Student: How does a nanobody grip a surface where acidic side chains lie among greasy ones? That is the problem posed by this target, a peptidylprolyl isomerase from Betaproteobacteria.

Target: MKIDDDALVSIDVSMSDAQDNLLEKTDAPLTYLHGHGDIFSRIEEELRGKEAGAQVRVQLEPEEAFGDYDPELITLVAVDDLGEGVAVGMKVDGASVGASEGVHTVTDIAEGMAVLDGNHPLAGSALRFEVTVIEVRAATDEEIEAADAVALPDFVRVVEPISRTLH

Starting nanobody: QVQLVQSGGGLVQAGGSLRLSCAASVRIGPNYAMGWYRQAPGKQRELVADIYGLFLKRYADSGKGRFTISRDNAKNTVYLQMNRLKPEDTAVYYCHALRLGRGRPAAWGQGTQVTVSS

The two are predicted to dock like this:
Amino acid sequence: MKIDDDALVSIDVSMSDAQDNLLEKTDAPLTYLHGHGDIFSRIEEELRGKEAGAQVRVQLEPEEAFGDYDPELITLVAVDDLGEGVAVGMKVDGASVGASEGVHTVTDIAEGMAVLDGNHPLAGSALRFEVTVIEVRAATDEEIEAADAVALPDFVRVVEPISRTLH
Amino acid sequence: QVQLVQSGGGLVQAGGSLRLSCAASVRIGPNYAMGWYRQAPGKQRELVADIYGLFLKRYADSGKGRFTISRDNAKNTVYLQMNRLKPEDTAVYYCHALRLGRGRPAAWGQGTQVTVSS
Repeated sequence: MKIDDDALVSIDVSMSDAQDNLLEKTDAPLTYLHGHGDIFSRIEEELRGKEAGAQVRVQLEPEEAFGDYDPELITLVAVDDLGEGVAVGMKVDGASVGASEGVHTVTDIAEGMAVLDGNHPLAGSALRFEVTVIEVRAATDEEIEAADAVALPDFVRVVEPISRTLH
Repeated sequence: QVQLVQSGGGLVQAGGSLRLSCAASVRIGPNYAMGWYRQAPGKQRELVADIYGLFLKRYADSGKGRFTISRDNAKNTVYLQMNRLKPEDTAVYYCHALRLGRGRPAAWGQGTQVTVSS
């Protein structure tokens, strides 16, 4: 069966940096519903029309993956605001200390101040994906309805673009 | 807006286990970080664990080796399995989803109390 919208696709994935150093790989196949934004769109496009046993390699630029590195996610905070045991490598909730949303890592401590970095660890990285298609089947109507039935508040039920912005 | 519905939690004796669940109101794509924070009384809210993209996992040192985060993509649900619980793990646990990139919209679950008695 060829991969198209509403196919349930099982894949093995390896993710490497631009120098082919392995960063992560799946331990067991991941299953996703094609055409619903479950995986990065560039990988979804490369898998369209493929069958079980196909292998594709895709390089994603930062803006296609975890985004460009953003220097505005660097925040300076007083060490006293971080509580006890502050050290480089410590992970804090940025919103709780007046920084942006998300996990921040302490990258430096000097003169009573800590530098917090809120970037994703892979922000600014080009990433290479090697994907092997393990299985392809059509999703049942129940499986498609379950995927679409994830509840939204009533006032947003008619706004389909919300699901499309999850990419 | 993404809405997060938590379940699990409660009272458990030290050494026990709990499993927390968090379901998202919409399908969560690979550009979301989704996971768990906790806040004990008088403490800052801290990361417990999260999943980025397809399968990238992060754990705070306090629960490393005892806690396991997992994701069921078909159910749009993230789970936190907490084993060998200690009184120090007593806190309100919050599910969190953050869309990475521009704007960085976030959603929080309602919170669930985990209490570990000695």

Tutor: It has to suit both kinds of chemistry. Every structure and binding outcome here is a computer prediction, not a measurement.

Student: The first round changes binder Arg58 to Gln and Arg104 to Lys. Can you summarise the consequence?

Tutor: Essentially unaltered predicted binding, so the starting design stays. In CDR2, Gln58 keeps target Lys91 but loses Val103. In CDR3, Lys104 gives up arginine's hydrogen bonds to the target backbone at Glu101 and Gly118. The contacts don't explain why this costs so little.

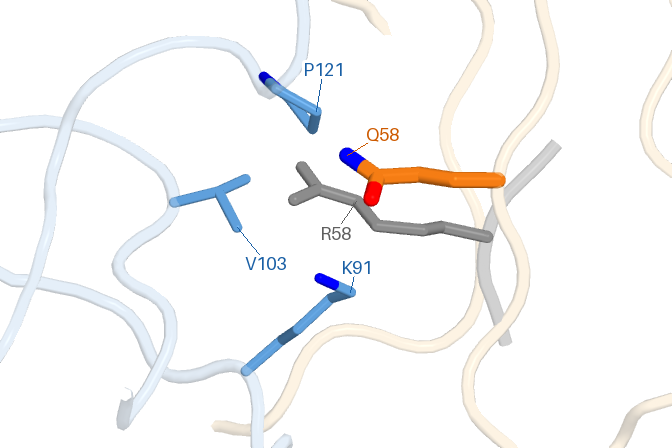
Arg58 to Gln, old side chain gray and new orange, with target Lys91, Val103 and Pro121 in blue. Dashes in these pictures mark polar contacts in a single prediction; the description keeps to bonds found in a majority of the models.

Student: What are Val26 to Leu and Arg27 to Glu likely to do?

Tutor: Likely diminish binding sharply. In CDR1, Val26 has no stable contact, while Arg27 forms a salt bridge with target Asp38. Glutamate may repel that acid, though the variant cannot be placed reliably.

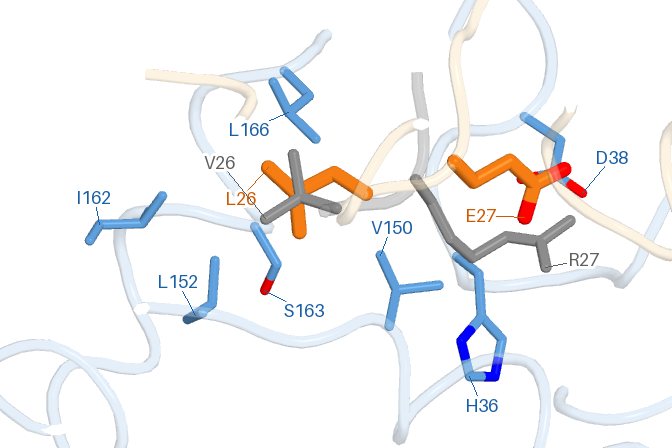
Arg27 to Glu and Val26 to Leu, overlaid on the earlier pose, with target His36, Asp38 and Val150.

Student: What's the effect of Pro30 to Lys with Leu56 to Gly?

Tutor: Negative, as predicted. Pro30 rests against target Asp38, Ile39 and Phe40, and Leu56 against target Met15, Glu24 and Phe66. Both changes could disturb largely nonpolar packing, but the new arrangement is uncertain.

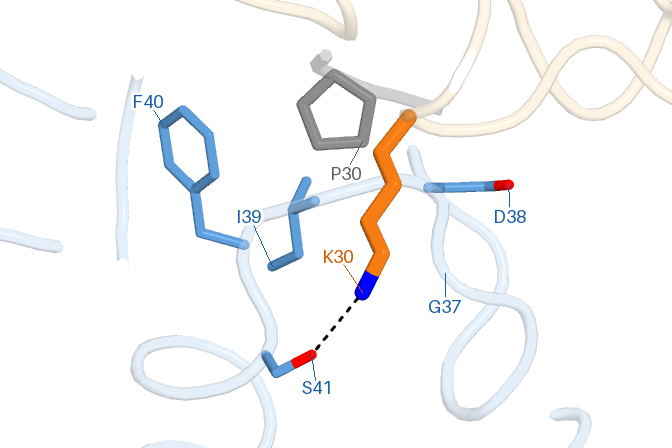
Pro30 to Lys, with target Asp38, Ile39 and Phe40.

Student: Would Gly101 to Arg and Pro105 to Asp leave it binding any differently?

Tutor: Yes, more strongly in the prediction, making this the best design so far. Neither original CDR3 residue holds the target steadily. Arg101 now hydrogen-bonds to the backbone of target Glu63 and Ala65, while Asp105 stays unengaged. Arginine's reach plausibly helps, though the pose also shifts and neither substitution is tested alone.

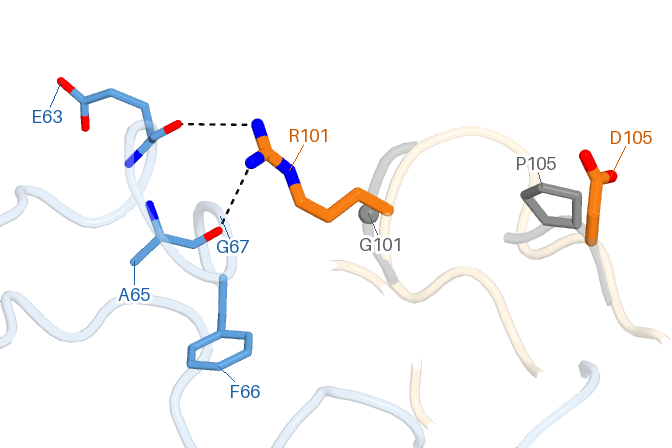
Gly101 to Arg and Pro105 to Asp, with target Glu63, Ala65, Phe66 and Gly67.

Student: Building on that, how would you summarise Val26 to Asp with Gly29 to Ile?

Tutor: Reduced predicted binding. Before and after, position 26 only grazes target Val150, and position 29 target Gly37. Binder Asn76 loses its packing on target Val150, but the edited residues' own contacts explain little.

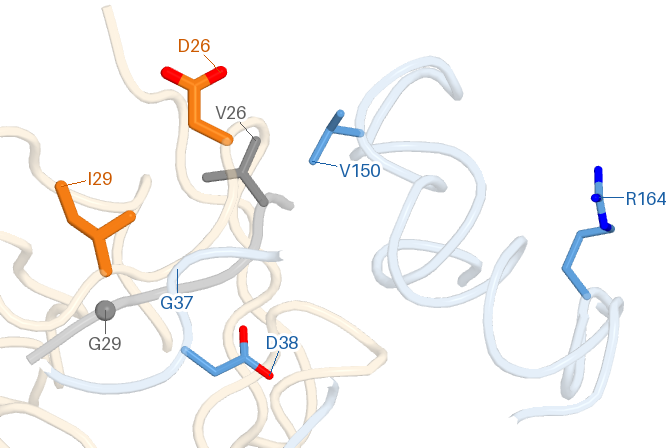
Gly29 to Ile and Val26 to Asp, with target Gly37, Asp38 and Val150.

Student: What's Gly29 to Tyr with Arg58 to Met likely to do?

Tutor: Likely weaken binding greatly. Gly29 skims target Gly37 and Asp38, and Arg58 lies against target Val103. A tyrosine ring might crowd CDR1, but there is no dependable pose to confirm that.

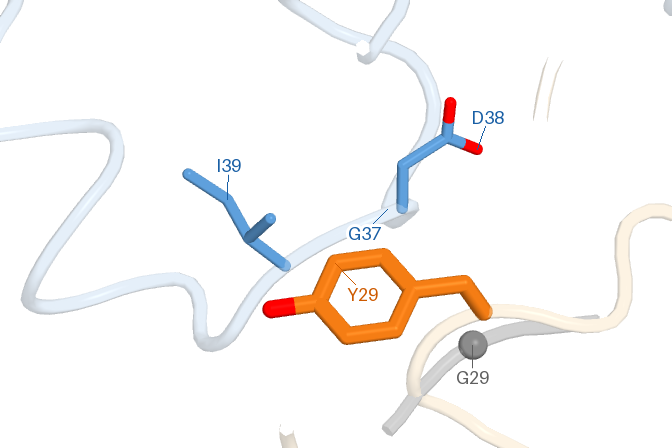
Gly29 to Tyr, overlaid on the earlier pose, with target Gly37, Asp38 and Ile39.

Student: Briefly, what's the effect of Arg27 to Val and Leu54 to Ile?

Tutor: Strongly negative, as modelled. Val27 touches target Ala147 but cannot replace the salt bridge to Asp38. Ile54 keeps target Leu30 and loses Ile39, and the binder shifts. Both lost charge and altered branching may matter.

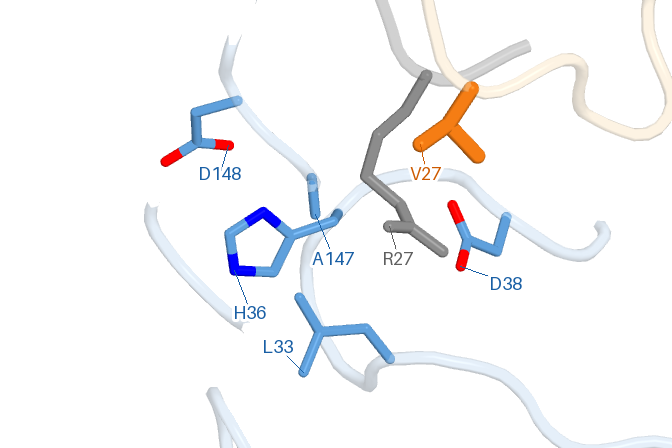
Arg27 to Val, with target His36, Asp38 and Ala147.

Student: Would Val26 to Glu and Leu56 to Lys make it bind differently?

Tutor: Yes, more weakly, by prediction. Glu26 finds no lasting partner. Lys56 gains a salt bridge with target Glu24 but loses leucine's contacts with target Met15 and Phe66. A charge may be a poor fit beside those greasy side chains.

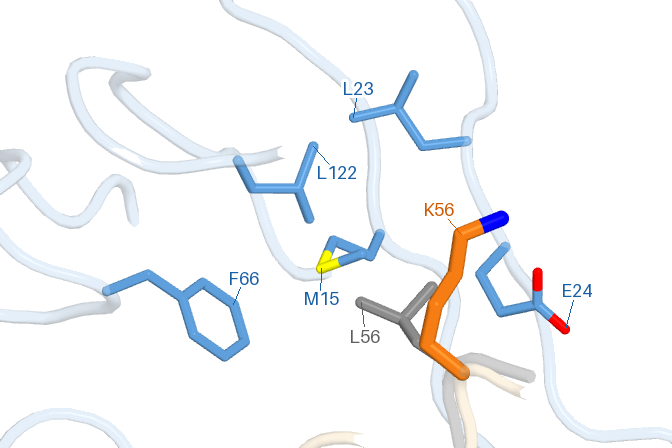
Leu56 to Lys, with target Met15, Glu24 and Phe66.

Student: Summarise the consequence of Arg27 to Asn with Leu100 to Met.

Tutor: Reduced binding is expected. Asn27 still reaches target Asp38, but a hydrogen bond replaces the salt bridge, again suggesting that positive charge matters. In the shifted pose, Met100 just brushes target His120, where Leu100 has no steady contact.

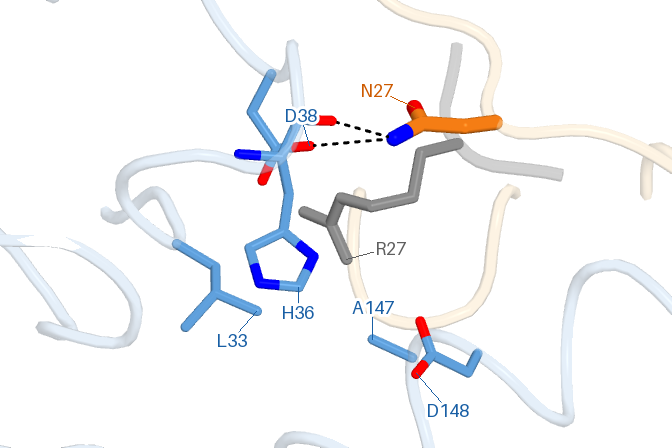
Arg27 to Asn, with target His36, Asp38 and Ala147.

Student: What are Tyr52 to Ala and Leu98 to Phe likely to do?

Tutor: Likely enhance binding greatly, and both carry forward. Leu98 contacts target Glu101, whereas Phe98 extends across Gly102 too. Ala52 trades tyrosine's packing on target His120 for light contact with His120 and Phe66. A broader ring in one place and less bulk in another may let the surfaces settle together, but the credit can't be divided.

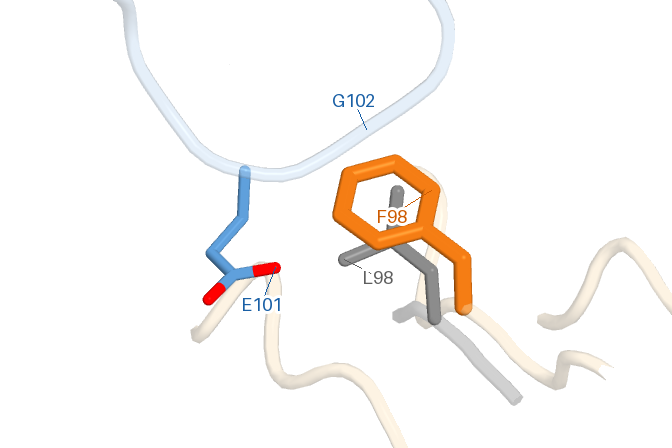
Leu98 to Phe, with target Glu101 and Gly102.

Student: Your short verdict on Phe55 to Lys with Leu100 to Lys?

Tutor: Very negative for predicted binding. Phe55 nestles among target Val13, Met15, Glu24, Thr26 and Phe129, and Leu100 now meets target Phe66. No trustworthy pose emerges for the variant; burying charges against these nonpolar groups is probably costly.

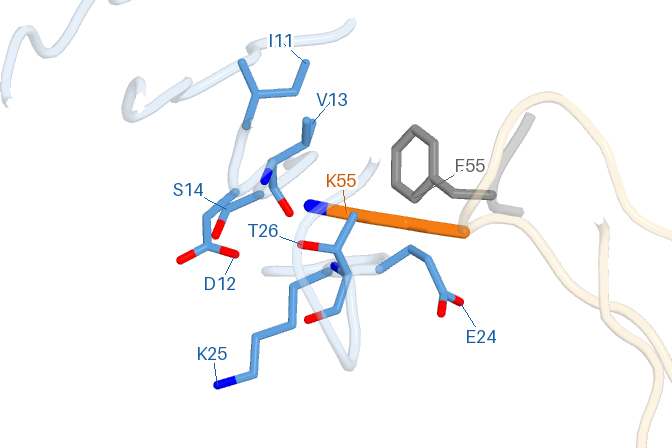
Phe55 to Lys, overlaid on the earlier pose, with target Val13, Glu24 and Thr26.

Student: Would Leu56 to Ile and Leu100 to Met change how it binds?

Tutor: Yes, it is predicted to bind more strongly, and becomes the best design so far. Ile56 keeps leucine's target partners, Met15, Glu24, Phe66 and Leu122. Met100 retains target Phe66 and adds His120, while binder Ala52 closes onto that same phenylalanine. Flexible methionine may fit better with Tyr52 gone, though isoleucine could also contribute.

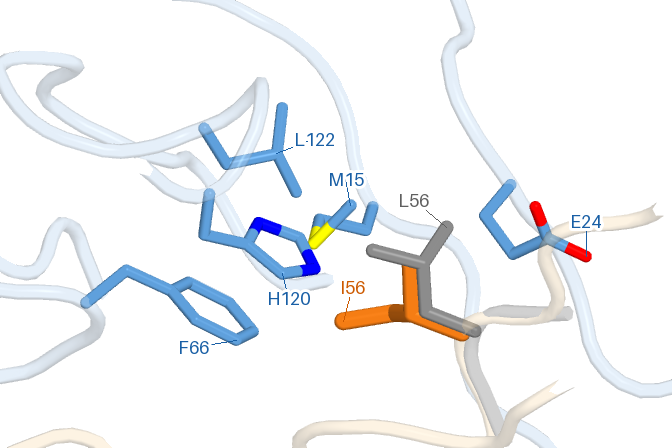
Leu56 to Ile, with target Met15, Glu24, Phe66 and Leu122.

Student: How would you sum up Val26 to Ile with Asp50 to Ser?

Tutor: Greatly reduced predicted binding. Val26 makes only glancing contact with target Val150, as does Asp50 with target Val103. The variant has no reliable placement, and those slight contacts don't explain the loss.

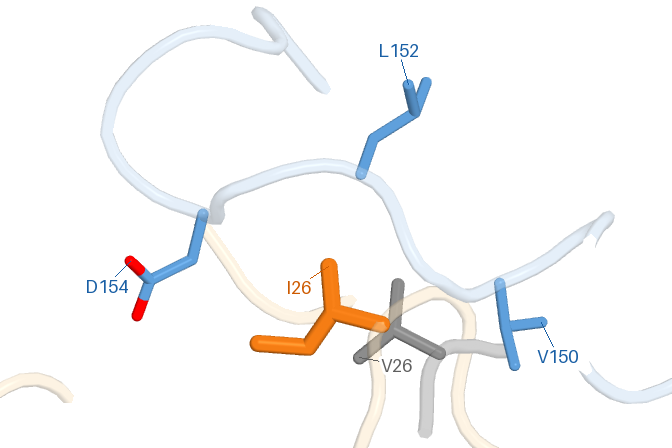
Val26 to Ile, with target Val150, Leu152 and Asp154.

Student: What's Ile56 to Arg with Ala106 to Tyr likely to do?

Tutor: Likely diminish binding severely. Arg56 keeps isoleucine's neighbours and adds a salt bridge to target Glu24 and a hydrogen bond to Leu23's backbone. Tyr106 presses on target Glu101 and Ile162, where alanine only grazes the former. But the pose moves, and binder Arg101 loses target Phe66 and Gly67. The added bulk may displace more useful contacts.

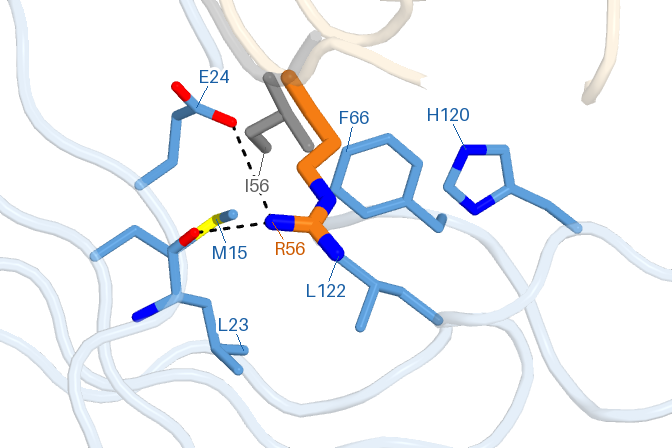
Ile56 to Arg, with target Met15, Leu23, Glu24 and Phe66.

Student: Pro30 to Ala with Phe55 to Asp?

Tutor: Negative, as computed. Ala30 preserves contact with target Ile39 and Phe40 and adds a backbone hydrogen bond to Gly37. Asp55 leaves the ring's site around target Val13, Met15 and Phe129 for Leu30 as the binder shifts. Vacating that hydrophobic patch seems the likelier cost.

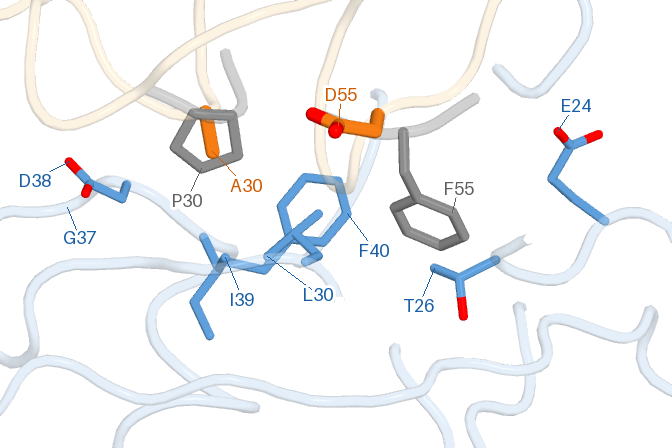
Phe55 to Asp and Pro30 to Ala, with target Leu30, Gly37, Ile39 and Phe40.

Student: Would Arg58 to Lys and Phe98 to Tyr make any difference?

Tutor: Yes, much weaker predicted binding. Lys58 holds target Lys91 but loses Val103 and Pro121. The ring at 98 slides from target Glu101 and Gly102 to Gly102 and Val103 in an altered pose. Since Gln58 is tolerated earlier, the added hydroxyl is a suspect, though an unproven one.

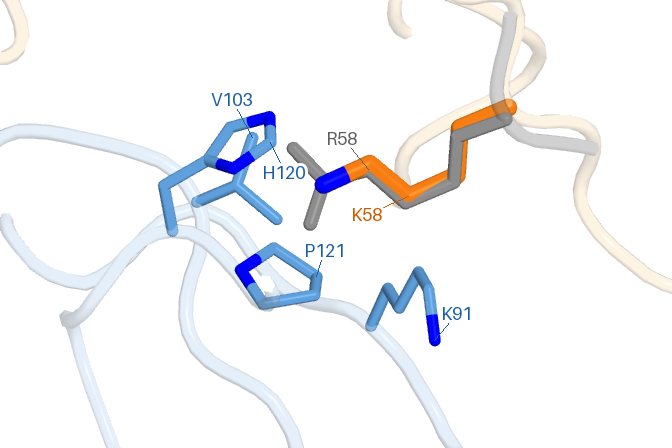
Arg58 to Lys, with target Lys91, Val103 and Pro121.

Student: Summarise Leu54 to Tyr with Phe98 to His.

Tutor: Sharply reduced binding is predicted. Tyr54 keeps target Ile39 and adds Leu30 and Asp38, while His98 keeps target Gly102 but loses Glu101. Binder Met100 also loses target His120. A more polar ring may suit position 98 poorly, or tyrosine may be too bulky at 54.

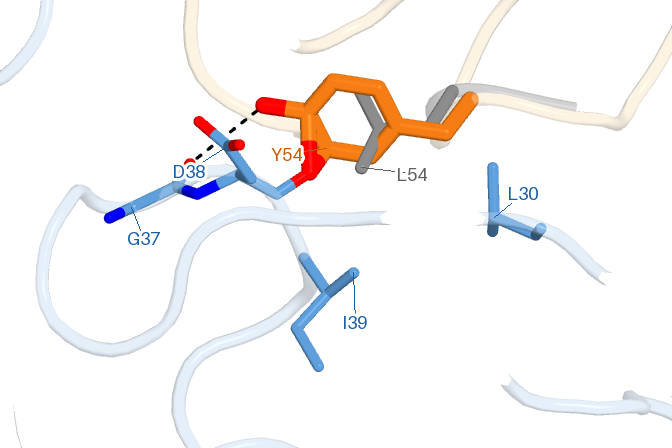
Leu54 to Tyr, with target Leu30, Asp38 and Ile39.

Student: What are Arg27 to Lys and Ile56 to Ala likely to do?

Tutor: Likely almost nothing to binding, so neither is kept. Lys27 loses target His36 and Ala147 but preserves the Asp38 salt bridge. Ala56 retains only target Phe66. This suggests that charge is what counts at 27, and that bulk at 56 is dispensable.

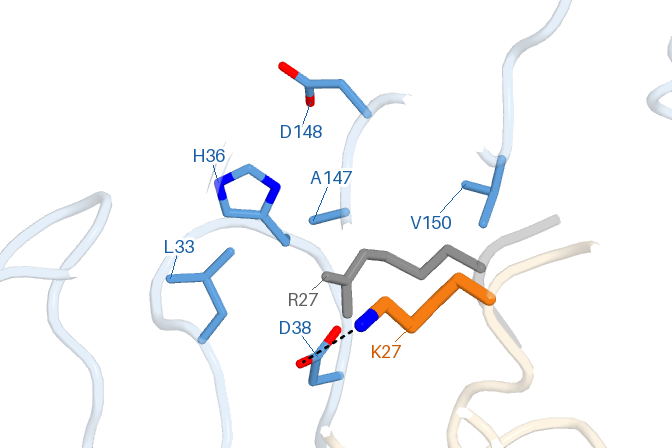
Arg27 to Lys, with target His36, Asp38 and Ala147.

Student: Which design is best overall?

Tutor: The one combining Tyr52 to Ala, Leu56 to Ile, Leu98 to Phe, Leu100 to Met, Gly101 to Arg and Pro105 to Asp. It is predicted to bind far better than the start, with a confidently modelled interface.

Final nanobody: QVQLVQSGGGLVQAGGSLRLSCAASVRIGPNYAMGWYRQAPGKQRELVADIAGLFIKRYADSGKGRFTISRDNAKNTVYLQMNRLKPEDTAVYYCHAFRMRRGRDAAWGQGTQVTVSS

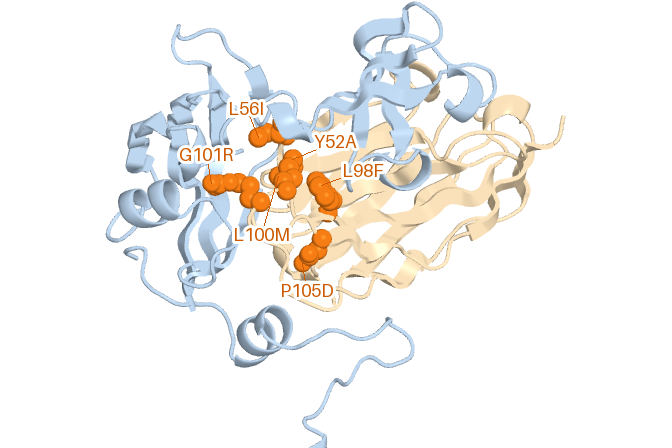
The whole final complex, target pale blue and binder pale orange, with side chains that differ from the start as orange spheres.

Student: So what does this target want from a binder?

Tutor: Substitutions come in pairs, so individual preferences are inferences. In CDR1, the predictions favor a positive charge at 27 facing target Asp38, with Pro30 against target Ile39 and Phe40. In CDR2, they favor small Ala52, Leu54 on target Ile39, Phe55 in the target's Val13, Met15 and Phe129 patch, and a nonpolar residue at 56.

In CDR3, they favor Phe98 over target Glu101 and Gly102, Met100 against target Phe66 and His120, and Arg101 reaching the backbone of target Glu63. The binder's framework helps too, with Arg45 and Leu47 forming backbone hydrogen bonds to target Asp93 and Lys91.

They argue against removing the positive charge at binder position 27, putting charges at 55 or 56, enlarging Gly29, or making the ring at 98 more polar. Every pair that replaces Val26 also fares worse. Even beside a target acid, they favor keeping a greasy contact nonpolar over adding a salt bridge.